The target is a Trm112p-like protein from Pentapetalae.

Target sequence: MRLITHNMLSCNIKGVTNGFPLKIEAEKVIEKEVDFNPEFLRHMFAKIEWKALVEAARSLGYAELPEDSSDATAIESSVDDESLLKKLHHALLELHLEEGALVCPETGRKFPVNKGIPNMLLHEDEV

Starting nanobody, numbered sequentially like the target: EVQLVESGGGLVQAGGSLRLSCVASGIKLRPLLMAWYRQPPGNERDWVATIINGFTFTADSVKGRFTVSRDNAKNTLYLQMNSLEPEDTATYYCWDDQFDIWGQGTLVTVSS

Predicted starting complex, target first:
Amino acid sequence: MRLITHNMLSCNIKGVTNGFPLKIEAEKVIEKEVDFNPEFLRHMFAKIEWKALVEAARSLGYAELPEDSSDATAIESSVDDESLLKKLHHALLELHLEEGALVCPETGRKFPVNKGIPNMLLHEDEV
Amino acid sequence: EVQLVESGGGLVQAGGSLRLSCVASGIKLRPLLMAWYRQPPGNERDWVATIINGFTFTADSVKGRFTVSRDNAKNTLYLQMNSLEPEDTATYYCWDDQFDIWGQGTLVTVSS
């Protein structure tokens, strides 16, 4: 599972109001090279929850993202800040949770991740 | 076994529309990352559109003209292409993150 996907996932159990971000329990993390696309990354930056990405990246062993969203706004405004855009690229696209779990922050419900695939299936009475 | 098959390409006049389909076989589509790319003749493969868990993103060059969607019940990713221009001429590929696989591509030719 890439962190771009994690940033778009929430716990959707009936009655949950604060199911984002999902907590990560990492057992196996891998890296896969992805071609750098600055146009795509600028579009993604407008949609991502920055603090959730920083925390998730740290859970996968990547601590080079700026903690403050004000430092991150430089990604939107400057070609000169391609180094930050490359860090965003690495965190969003190149880190993979291969084995582990995603955990609802409100209920503690665990969703397994196996072979990079999160199982977000809910029973009929949970929705 | 696990395959993506694109269809719906062809010859169309400028200002026309096409809908591309990408059918997945051997897998069940989930709220994961899928994308459309295109390769213009003699050029590198360019990003077109992405869908993640129902959220959609499109390249600036096709914004407002192209729409990506997914029908999980049919294991199908779509690209609706409107107001086509000669610059949209390319082989269009779908890609799935779950298996890191590409389709074979479908050719779109837009005549002036």
């Amino acid at each position: 599972m890439r962190l771009i996907t994690h940033n778009m996932l929430s716990c959707n159990i009936k009655g949950v109001t604060n199911g984002f971000p999902l907590k990560i329990e990492a057992e196996k993390v891998i890296e896969k090279e992805v071609d750098f696309n600055p146009e795509f990354l600028r579009h993604m930056f407008a949609k991502i929850e920055w603090k959730a990405l920083v925390e998730a990246a740290r859970s996968l062993g990547y601590a080079e993202l700026p903690e403050d969203s004000s430092d991150a706004t430089a990604i939107e405004s400057s070609v000169d800040d391609e180094s930050l855009l490359k860090k965003l690229h690495h965190a969003l696209l190149e880190l993979h949770l291969e084995e582990g779990a995603l955990v609802c922050p409100e209920t503690g419900r665990k969703f397994p991740v196996n072979k990079g695939i999160p199982n977000m299936l809910l029973h009929e009475d949970e929705v | 076994e696990v395959q993506l098959v694109e269809s719906g390409g062809g010859l169309v006049q400028a200002g026309g529309s096409l809908r591309l389909s990408c059918v997945a076989s051997g897998i069940k589509l989930r709220p994961l990352l899928m994308a459309w790319y295109r390769q213009p003749p003699g050029n590198e493969r360019d990003w077109v559109a992405t869908i993640i868990n129902g959220f959609t993103f499109t390249a600036d060059s096709v914004k407002g003209r192209f729409t990506v969607s997914r029908d999980n019940a049919k294991n199908t990713l779509y690209l609706q292409m409107n107001s086509l221009e000669p610059e949209d001429t390319a082989t269009y590929y779908c890609w799935d993150d779950q298996f890191d696989i590409w389709g074979q591509g479908t050719l779109v030719t837009v005549s002036s």

All structures and binding effects described here are computed, and none is measured.

What does p.Gln98Thr do in the binder's CDR3, where glutamine rests against target Ile117? Affinity is expected to stay about the same. Threonine only grazes target Ile117 and Leu121, and the binder shifts. It loses some contacts with target Met8 and Pro118 but gains others with Arg2, Ile4 and Thr5, which may compensate. The starting design remains the current lead.

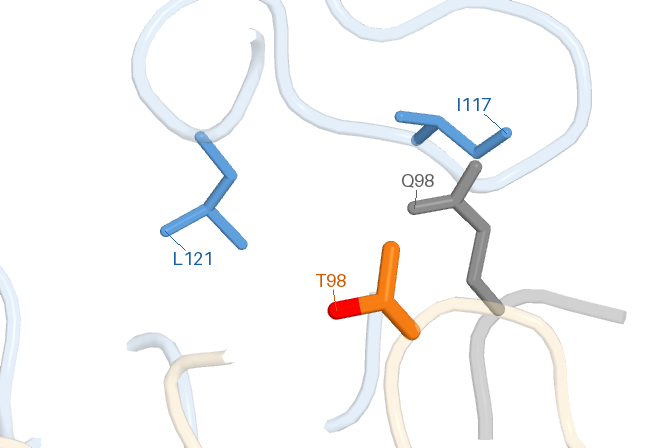
Binder p.Gln98Thr near target Ile117 and Leu121, with the old side chain gray, the new one orange and target residues blue. These views use one predicted model apiece and draw its polar contacts as dashes; the description keeps to bonds found in a majority of the models.

How does p.Leu32Pro/p.Phe57Met fare, given that CDR1 Leu32 touches target Pro118 and CDR2 Phe57 lies against target Met44 and Lys47? No real change in stability is predicted, and neither edit is kept. In a shifted pose, proline meets target Met8, while methionine holds the old contacts and adds target His43. A flexible hydrophobic chain can apparently stand in for the ring.

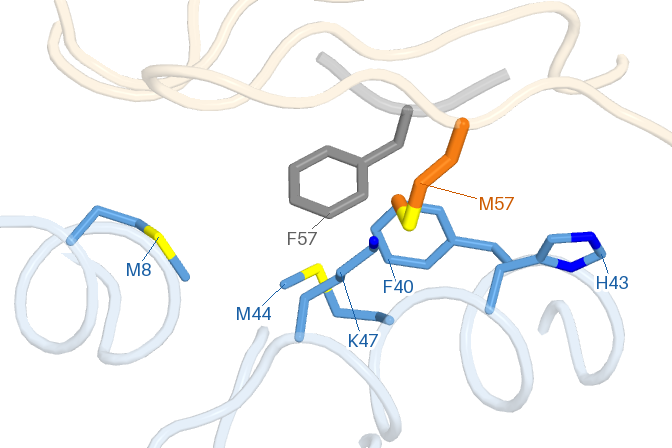
Binder p.Phe57Met beside target His43, Met44 and Lys47.

What happens with p.Thr50Asp/p.Phe57Ile, which replaces the CDR2 residues touching target Phe40 and target Met44 and Lys47, respectively? The pair is predicted to destabilize the complex greatly and is dropped. No reliable binding arrangement emerges, so the contacts offer no explanation. Burying a charge against phenylalanine could be costly, but isoleucine may also contribute.

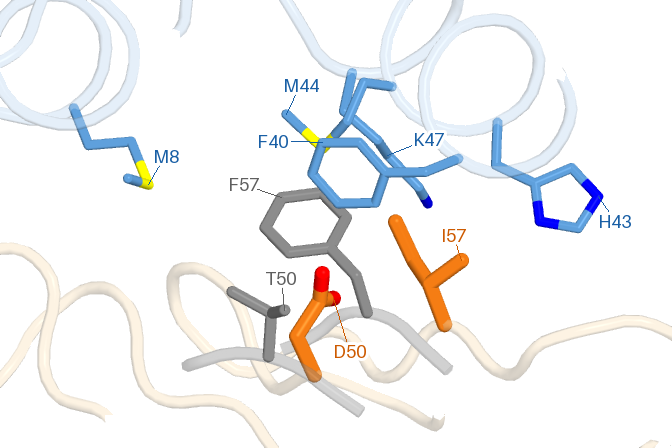
Binder p.Thr50Asp/p.Phe57Ile with target Phe40, Met44 and Lys47.

Does p.Leu33Ile matter, when this CDR1 leucine only brushes target Arg2, Ile4 and Thr5? Expected affinity hardly moves, and the current lead stands. Isoleucine, similar in size and chemistry, remains just as loosely engaged with target Ile4 and Thr5.

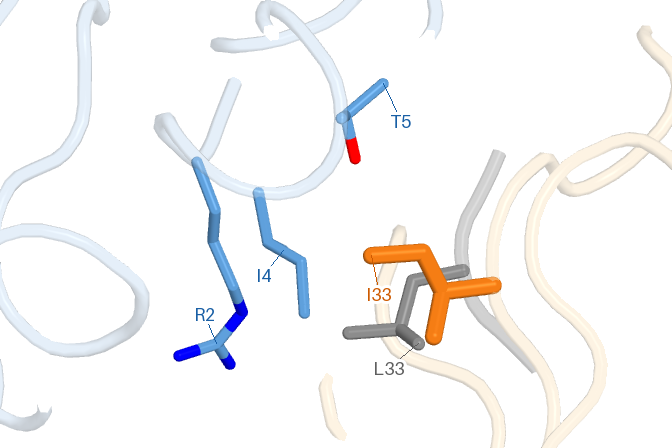
Binder p.Leu33Ile near target Arg2, Ile4 and Thr5.

And p.Leu33Ile/p.Gln98Gly, which repeats that edit while removing the side chain against target Ile117? This design is expected to reduce affinity and is set aside. Binder Ile33 now rests on target Ile4, but Gly98 has no lasting contact, and binder Leu32 leaves target Pro118. Since isoleucine alone is neutral, glycine is the likelier cause, perhaps by loosening CDR3.

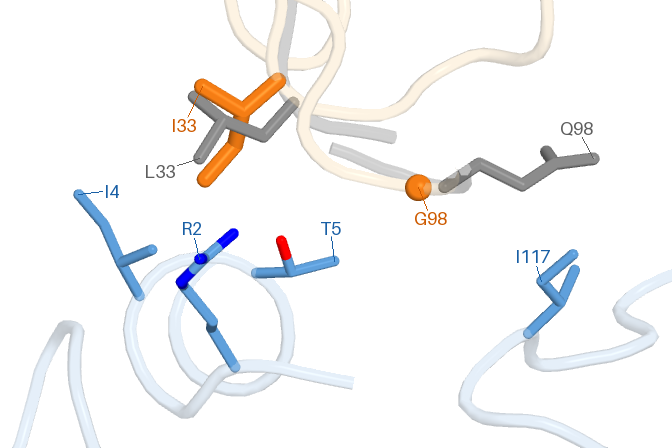
Binder p.Leu33Ile/p.Gln98Gly with target Ile4 and Ile117.

What follows from p.Phe55Ile, at a CDR2 ring lying against target Met8? The complex is predicted to be about as stable as before, so the edit is not adopted. Isoleucine preserves the contact, suggesting that hydrophobic bulk is enough here in this design.

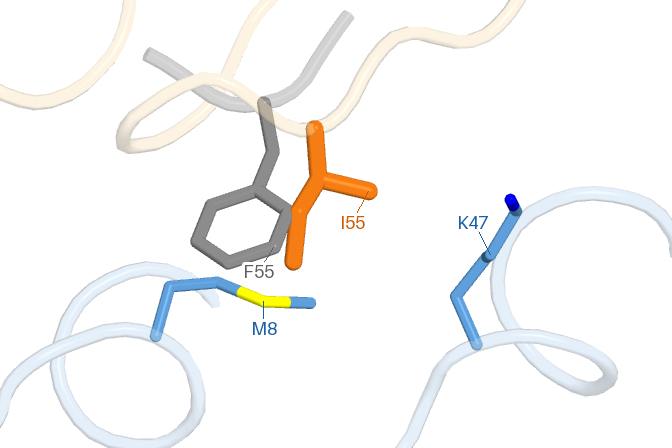
Binder p.Phe55Ile beside target Met8 and Lys47.

How about p.Arg30Tyr, at a CDR1 arginine that just skims target Ile117? It is expected to enhance affinity greatly, and this design becomes the current lead. Tyrosine itself makes no persistent target contact. Instead, binder Leu29 settles against target Asn119 while binder Leu32 leaves Pro118. The loop may sit more favorably, or shedding a positive charge may help, but the contacts do not fully explain the gain.

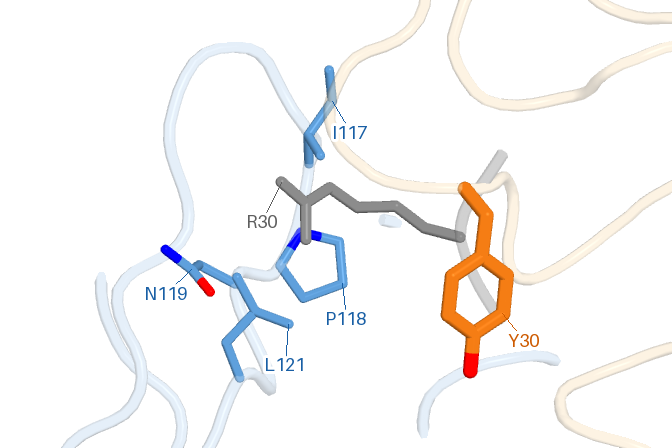
Binder p.Arg30Tyr near target Ile117, Pro118, Asn119 and Leu121.

What comes of p.Thr50Trp/p.Gln98Met, which alters the binder's contacts with target Phe40 and Ile117? A large drop in affinity is expected, and the current lead is unchanged. Both new residues touch more of the target, tryptophan adding Ile4 and Leu93 and methionine adding Pro118. Yet binder Leu29 loses its contacts, and binder Asn53 loses its hydrogen bond to the target Met8 backbone. The added bulk may push the partners out of register.

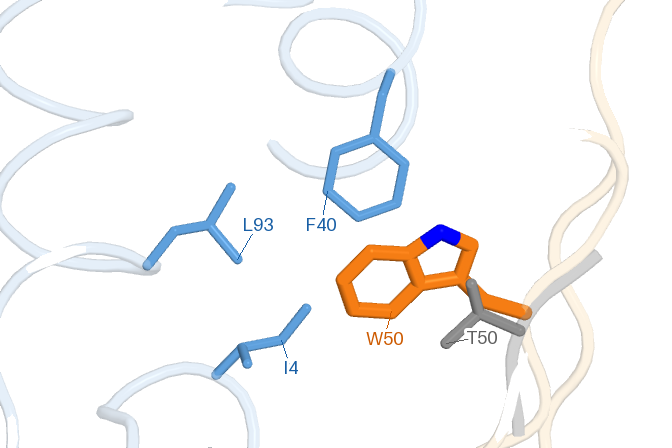
Binder p.Thr50Trp among target Ile4, Phe40 and Leu93.

How does CDR1 respond to p.Leu29Val/p.Leu33Tyr, where Leu29 lies on target Asn119 and Leu121 and Leu33 grazes target Ile4 and Thr5? Together the edits are predicted to stabilize the complex, and both join Tyr30 in the current lead. Valine moves to target Ile117, tyrosine sits against target Ile4, and binder Phe55 reaches target Lys47. Closer hydrophobic packing is a plausible reason, though the two edits' shares cannot be separated.

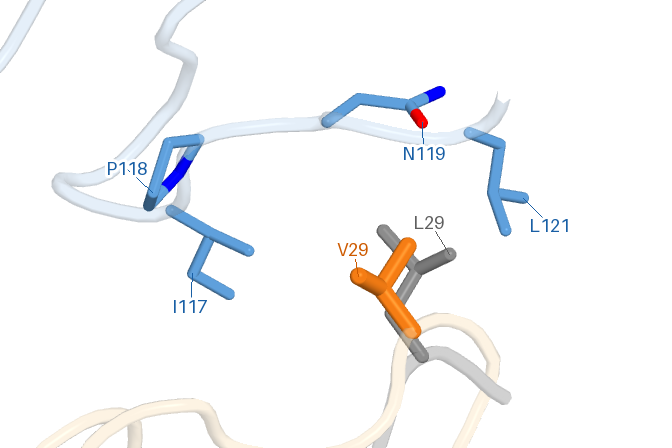
Binder p.Leu29Val near target Ile117, Asn119 and Leu121.

What is the effect of p.Asn53Tyr/p.Thr58Leu in CDR2? Asn53 hydrogen-bonds to the target Met8 backbone and touches Leu9, while the Thr58 backbone bonds to target His43. The design is expected to reduce affinity and is not kept. Tyrosine retains target Leu9 and bonds to Asn12, but both original hydrogen bonds disappear. The new bond probably cannot make up for them.

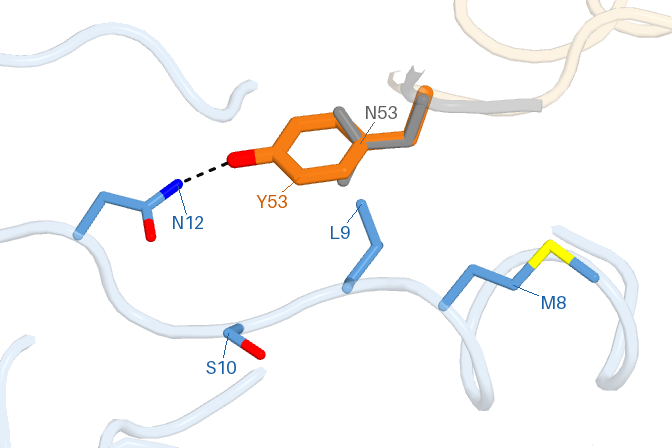
Binder p.Asn53Tyr with target Met8, Leu9 and Asn12.

Where does p.Val29Ile/p.Phe57Tyr lead, with Val29 on target Ile117 and Phe57 now spanning target Met8, Met44 and Lys47? These small additions are predicted to destabilize the complex sharply, and both are discarded. Isoleucine finds no stable partner, tyrosine loses target Met8, and binder Leu32 and Phe55 each give up a contact. Either site may be too snug for a larger group.

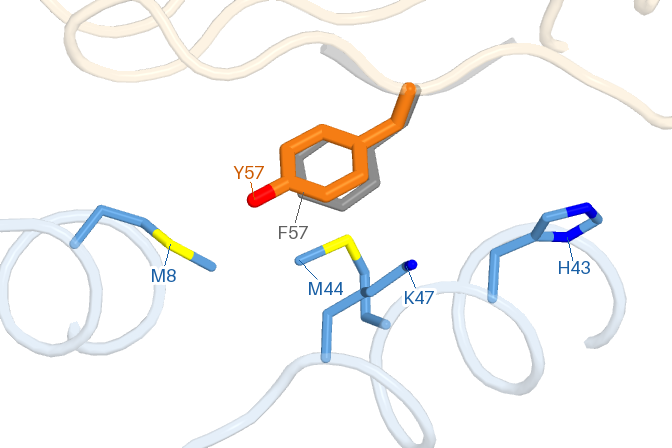
Binder p.Phe57Tyr beside target Met8, Met44 and Lys47.

What if p.Leu32Ser/p.Tyr33Gly replaces the CDR1 residues that cover target Thr5 and Leu9, and target Ile4, respectively? Expected affinity falls steeply, so the current lead holds. Serine makes no consistent contact, and glycine merely brushes target Thr5. Binder Pro31 and Asp97 gain contacts, but these apparently cannot replace the lost hydrophobic cover.

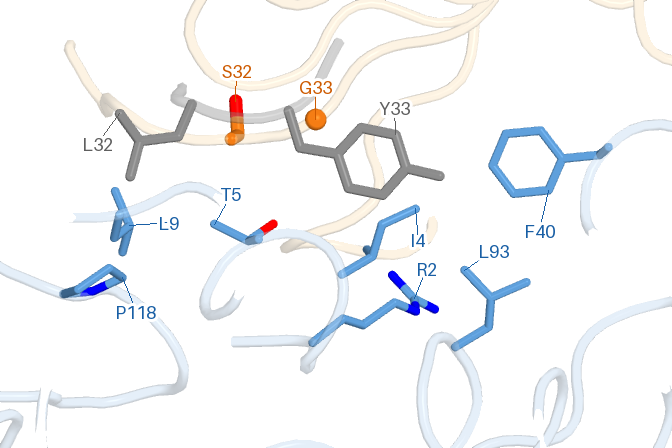
Binder p.Leu32Ser/p.Tyr33Gly near target Ile4, Thr5 and Leu9.

How much changes with p.Ala59Gly/p.Phe99Thr, when CDR2 Ala59 skims target Glu39 and CDR3 Phe99 touches target Ile117? Predicted stability is essentially unchanged, and the edits are left behind. Glycine stays at the fringe of target Glu39, and threonine lets go of Ile117. That contact may be dispensable because binder Val29 and Gln98 also reach Ile117.

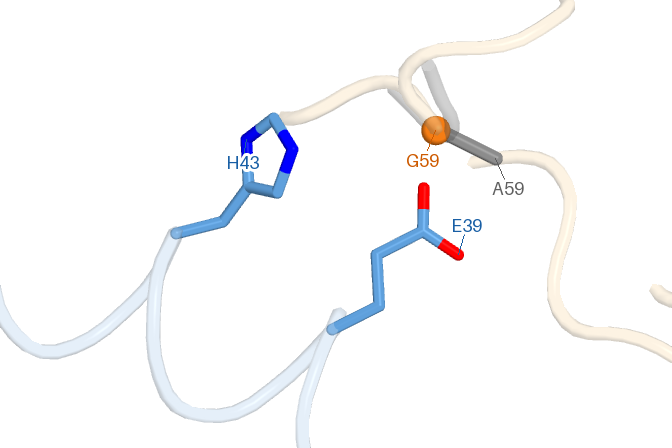
Binder p.Ala59Gly near target Glu39 and His43.

What does p.Tyr33Arg/p.Phe57Tyr do to the rings facing target Ile4 and target Met8, Met44 and Lys47? It is expected to reduce affinity severely and is dropped. The binder cannot be placed with confidence, so any reason is conjecture. Arginine brings a charge to a hydrophobic spot near target Arg2, while Tyr57 has already appeared in another unfavorable pair.

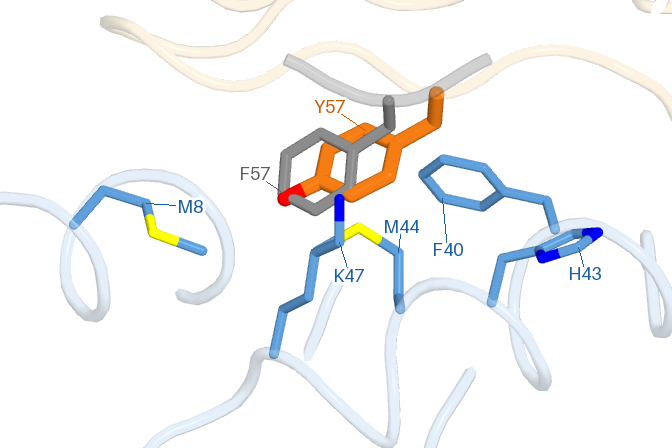
Binder p.Phe57Tyr with target Met8, Met44 and Lys47.

How does p.Phe55Leu/p.Asp97Glu compare, given that Phe55 touches target Met8 and Lys47 and CDR3 Asp97 forms a salt bridge with target Arg2? The prediction is that it destabilizes the complex, and it is not adopted. Glutamate keeps the salt bridge, but leucine reaches only target Met8, and binder Leu32 leaves target Leu9. Isoleucine is neutral at position 55 before the Lys47 contact forms, so the ring may matter more now, or the longer acid may displace its neighbors.

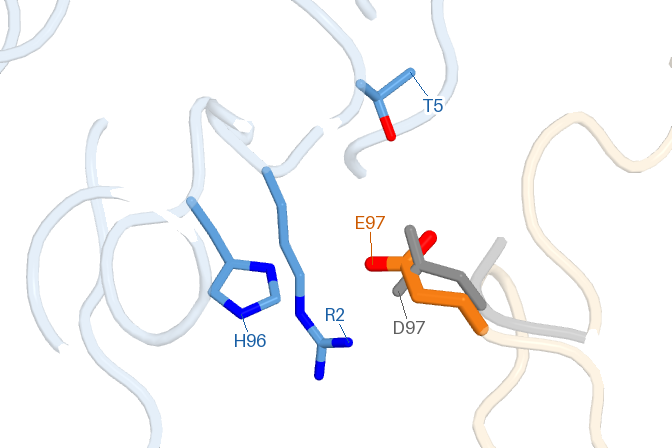
Binder p.Asp97Glu beside target Arg2 and Thr5.

What about p.Tyr33Asp alone, replacing the ring against target Ile4? This edit is expected to reduce affinity greatly, and tyrosine stays. Aspartate hydrogen-bonds to target Thr5 but abandons Ile4, while binder Trp47 loses target Glu39 and binder Phe55 loses target Lys47. A polar bond seems a poor trade for hydrophobic packing here.

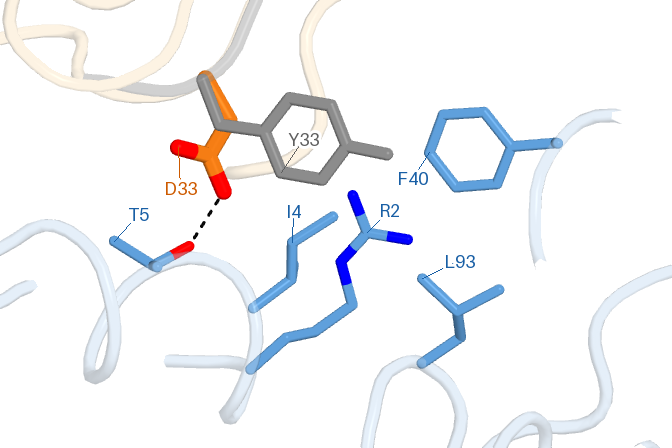
Binder p.Tyr33Asp near target Arg2, Ile4 and Thr5.

What results from p.Leu32Pro/p.Thr58Ser, where Leu32 covers target Thr5 and Leu9 and the Thr58 backbone bonds to target His43? Lower affinity is expected, and neither edit is retained. Proline keeps only target Thr5, and serine loses the hydrogen bond. Either loss could matter, since the earlier neutral design with Pro32 comes before Leu32 takes up these contacts.

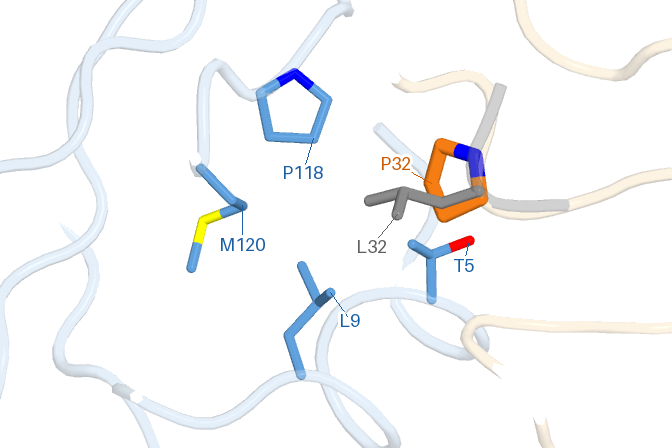
Binder p.Leu32Pro near target Thr5 and Leu9.

How does p.Leu32Phe/p.Ala59Leu behave, enlarging both the residue on target Thr5 and Leu9 and the one skimming target Glu39? It is predicted to destabilize the complex substantially and is set aside. Phenylalanine turns to target Pro118, and leucine gains no firm contact. Binder Trp47 and Phe55 lose target Glu39 and Lys47, respectively, suggesting that the extra volume disturbs the wider fit.

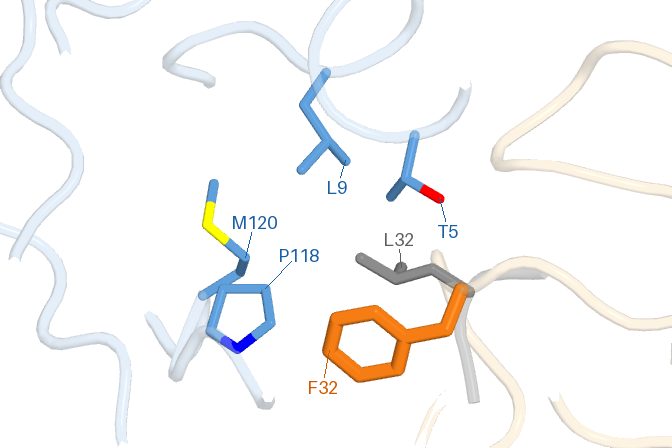
Binder p.Leu32Phe with target Thr5, Leu9 and Pro118.

The best design overall carries p.Leu29Val/p.Arg30Tyr/p.Leu33Tyr, all in CDR1. Its interface is modelled with confidence, and it is expected to enhance affinity greatly over the start.

Final sequence: EVQLVESGGGLVQAGGSLRLSCVASGIKVYPLYMAWYRQPPGNERDWVATIINGFTFTADSVKGRFTVSRDNAKNTLYLQMNSLEPEDTATYYCWDDQFDIWGQGTLVTVSS

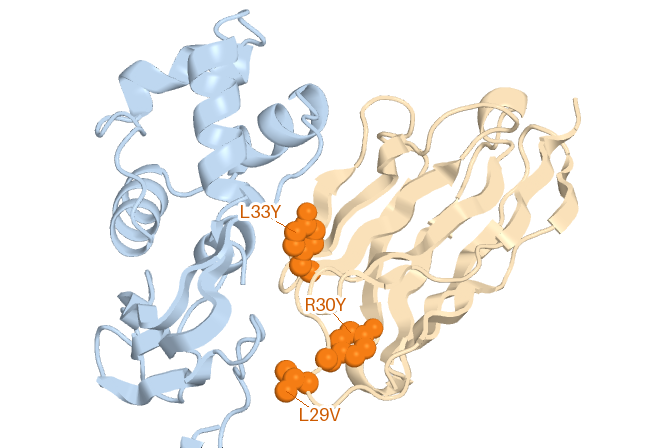
The final complex, with the target pale blue, the binder pale orange and the side chains that differ from the start as orange spheres.

For this target, the predictions favor closely fitted hydrophobic side chains over its Ile4, Thr5, Met8 and Leu9, supplied by binder Leu32, Tyr33, Ile52 and Phe55. Binder Trp47, a small uncharged Thr50 and Phe57 cover the target helix bearing Phe40, Met44 and Lys47. Tyrosine is favored over arginine at binder position 30, despite lacking a steady contact. Binder Val29 and Gln98 meet target Ile117, whereas the Phe99 ring appears optional.

The favored design also keeps its polar anchors: binder Asn53 to the target Met8 backbone, binder Thr58 and Asp60 to target His43, and binder Asp97 to target Arg2.

The clearest thing to avoid is aspartate at binder position 33. Evidence from paired edits also argues against arginine or glycine there, charge or bulk at 50, serine or phenylalanine at 32, tyrosine at 57, glycine at 98, and edits that break the CDR2 hydrogen bonds. In these predictions, a new contact seldom pays when it displaces existing ones.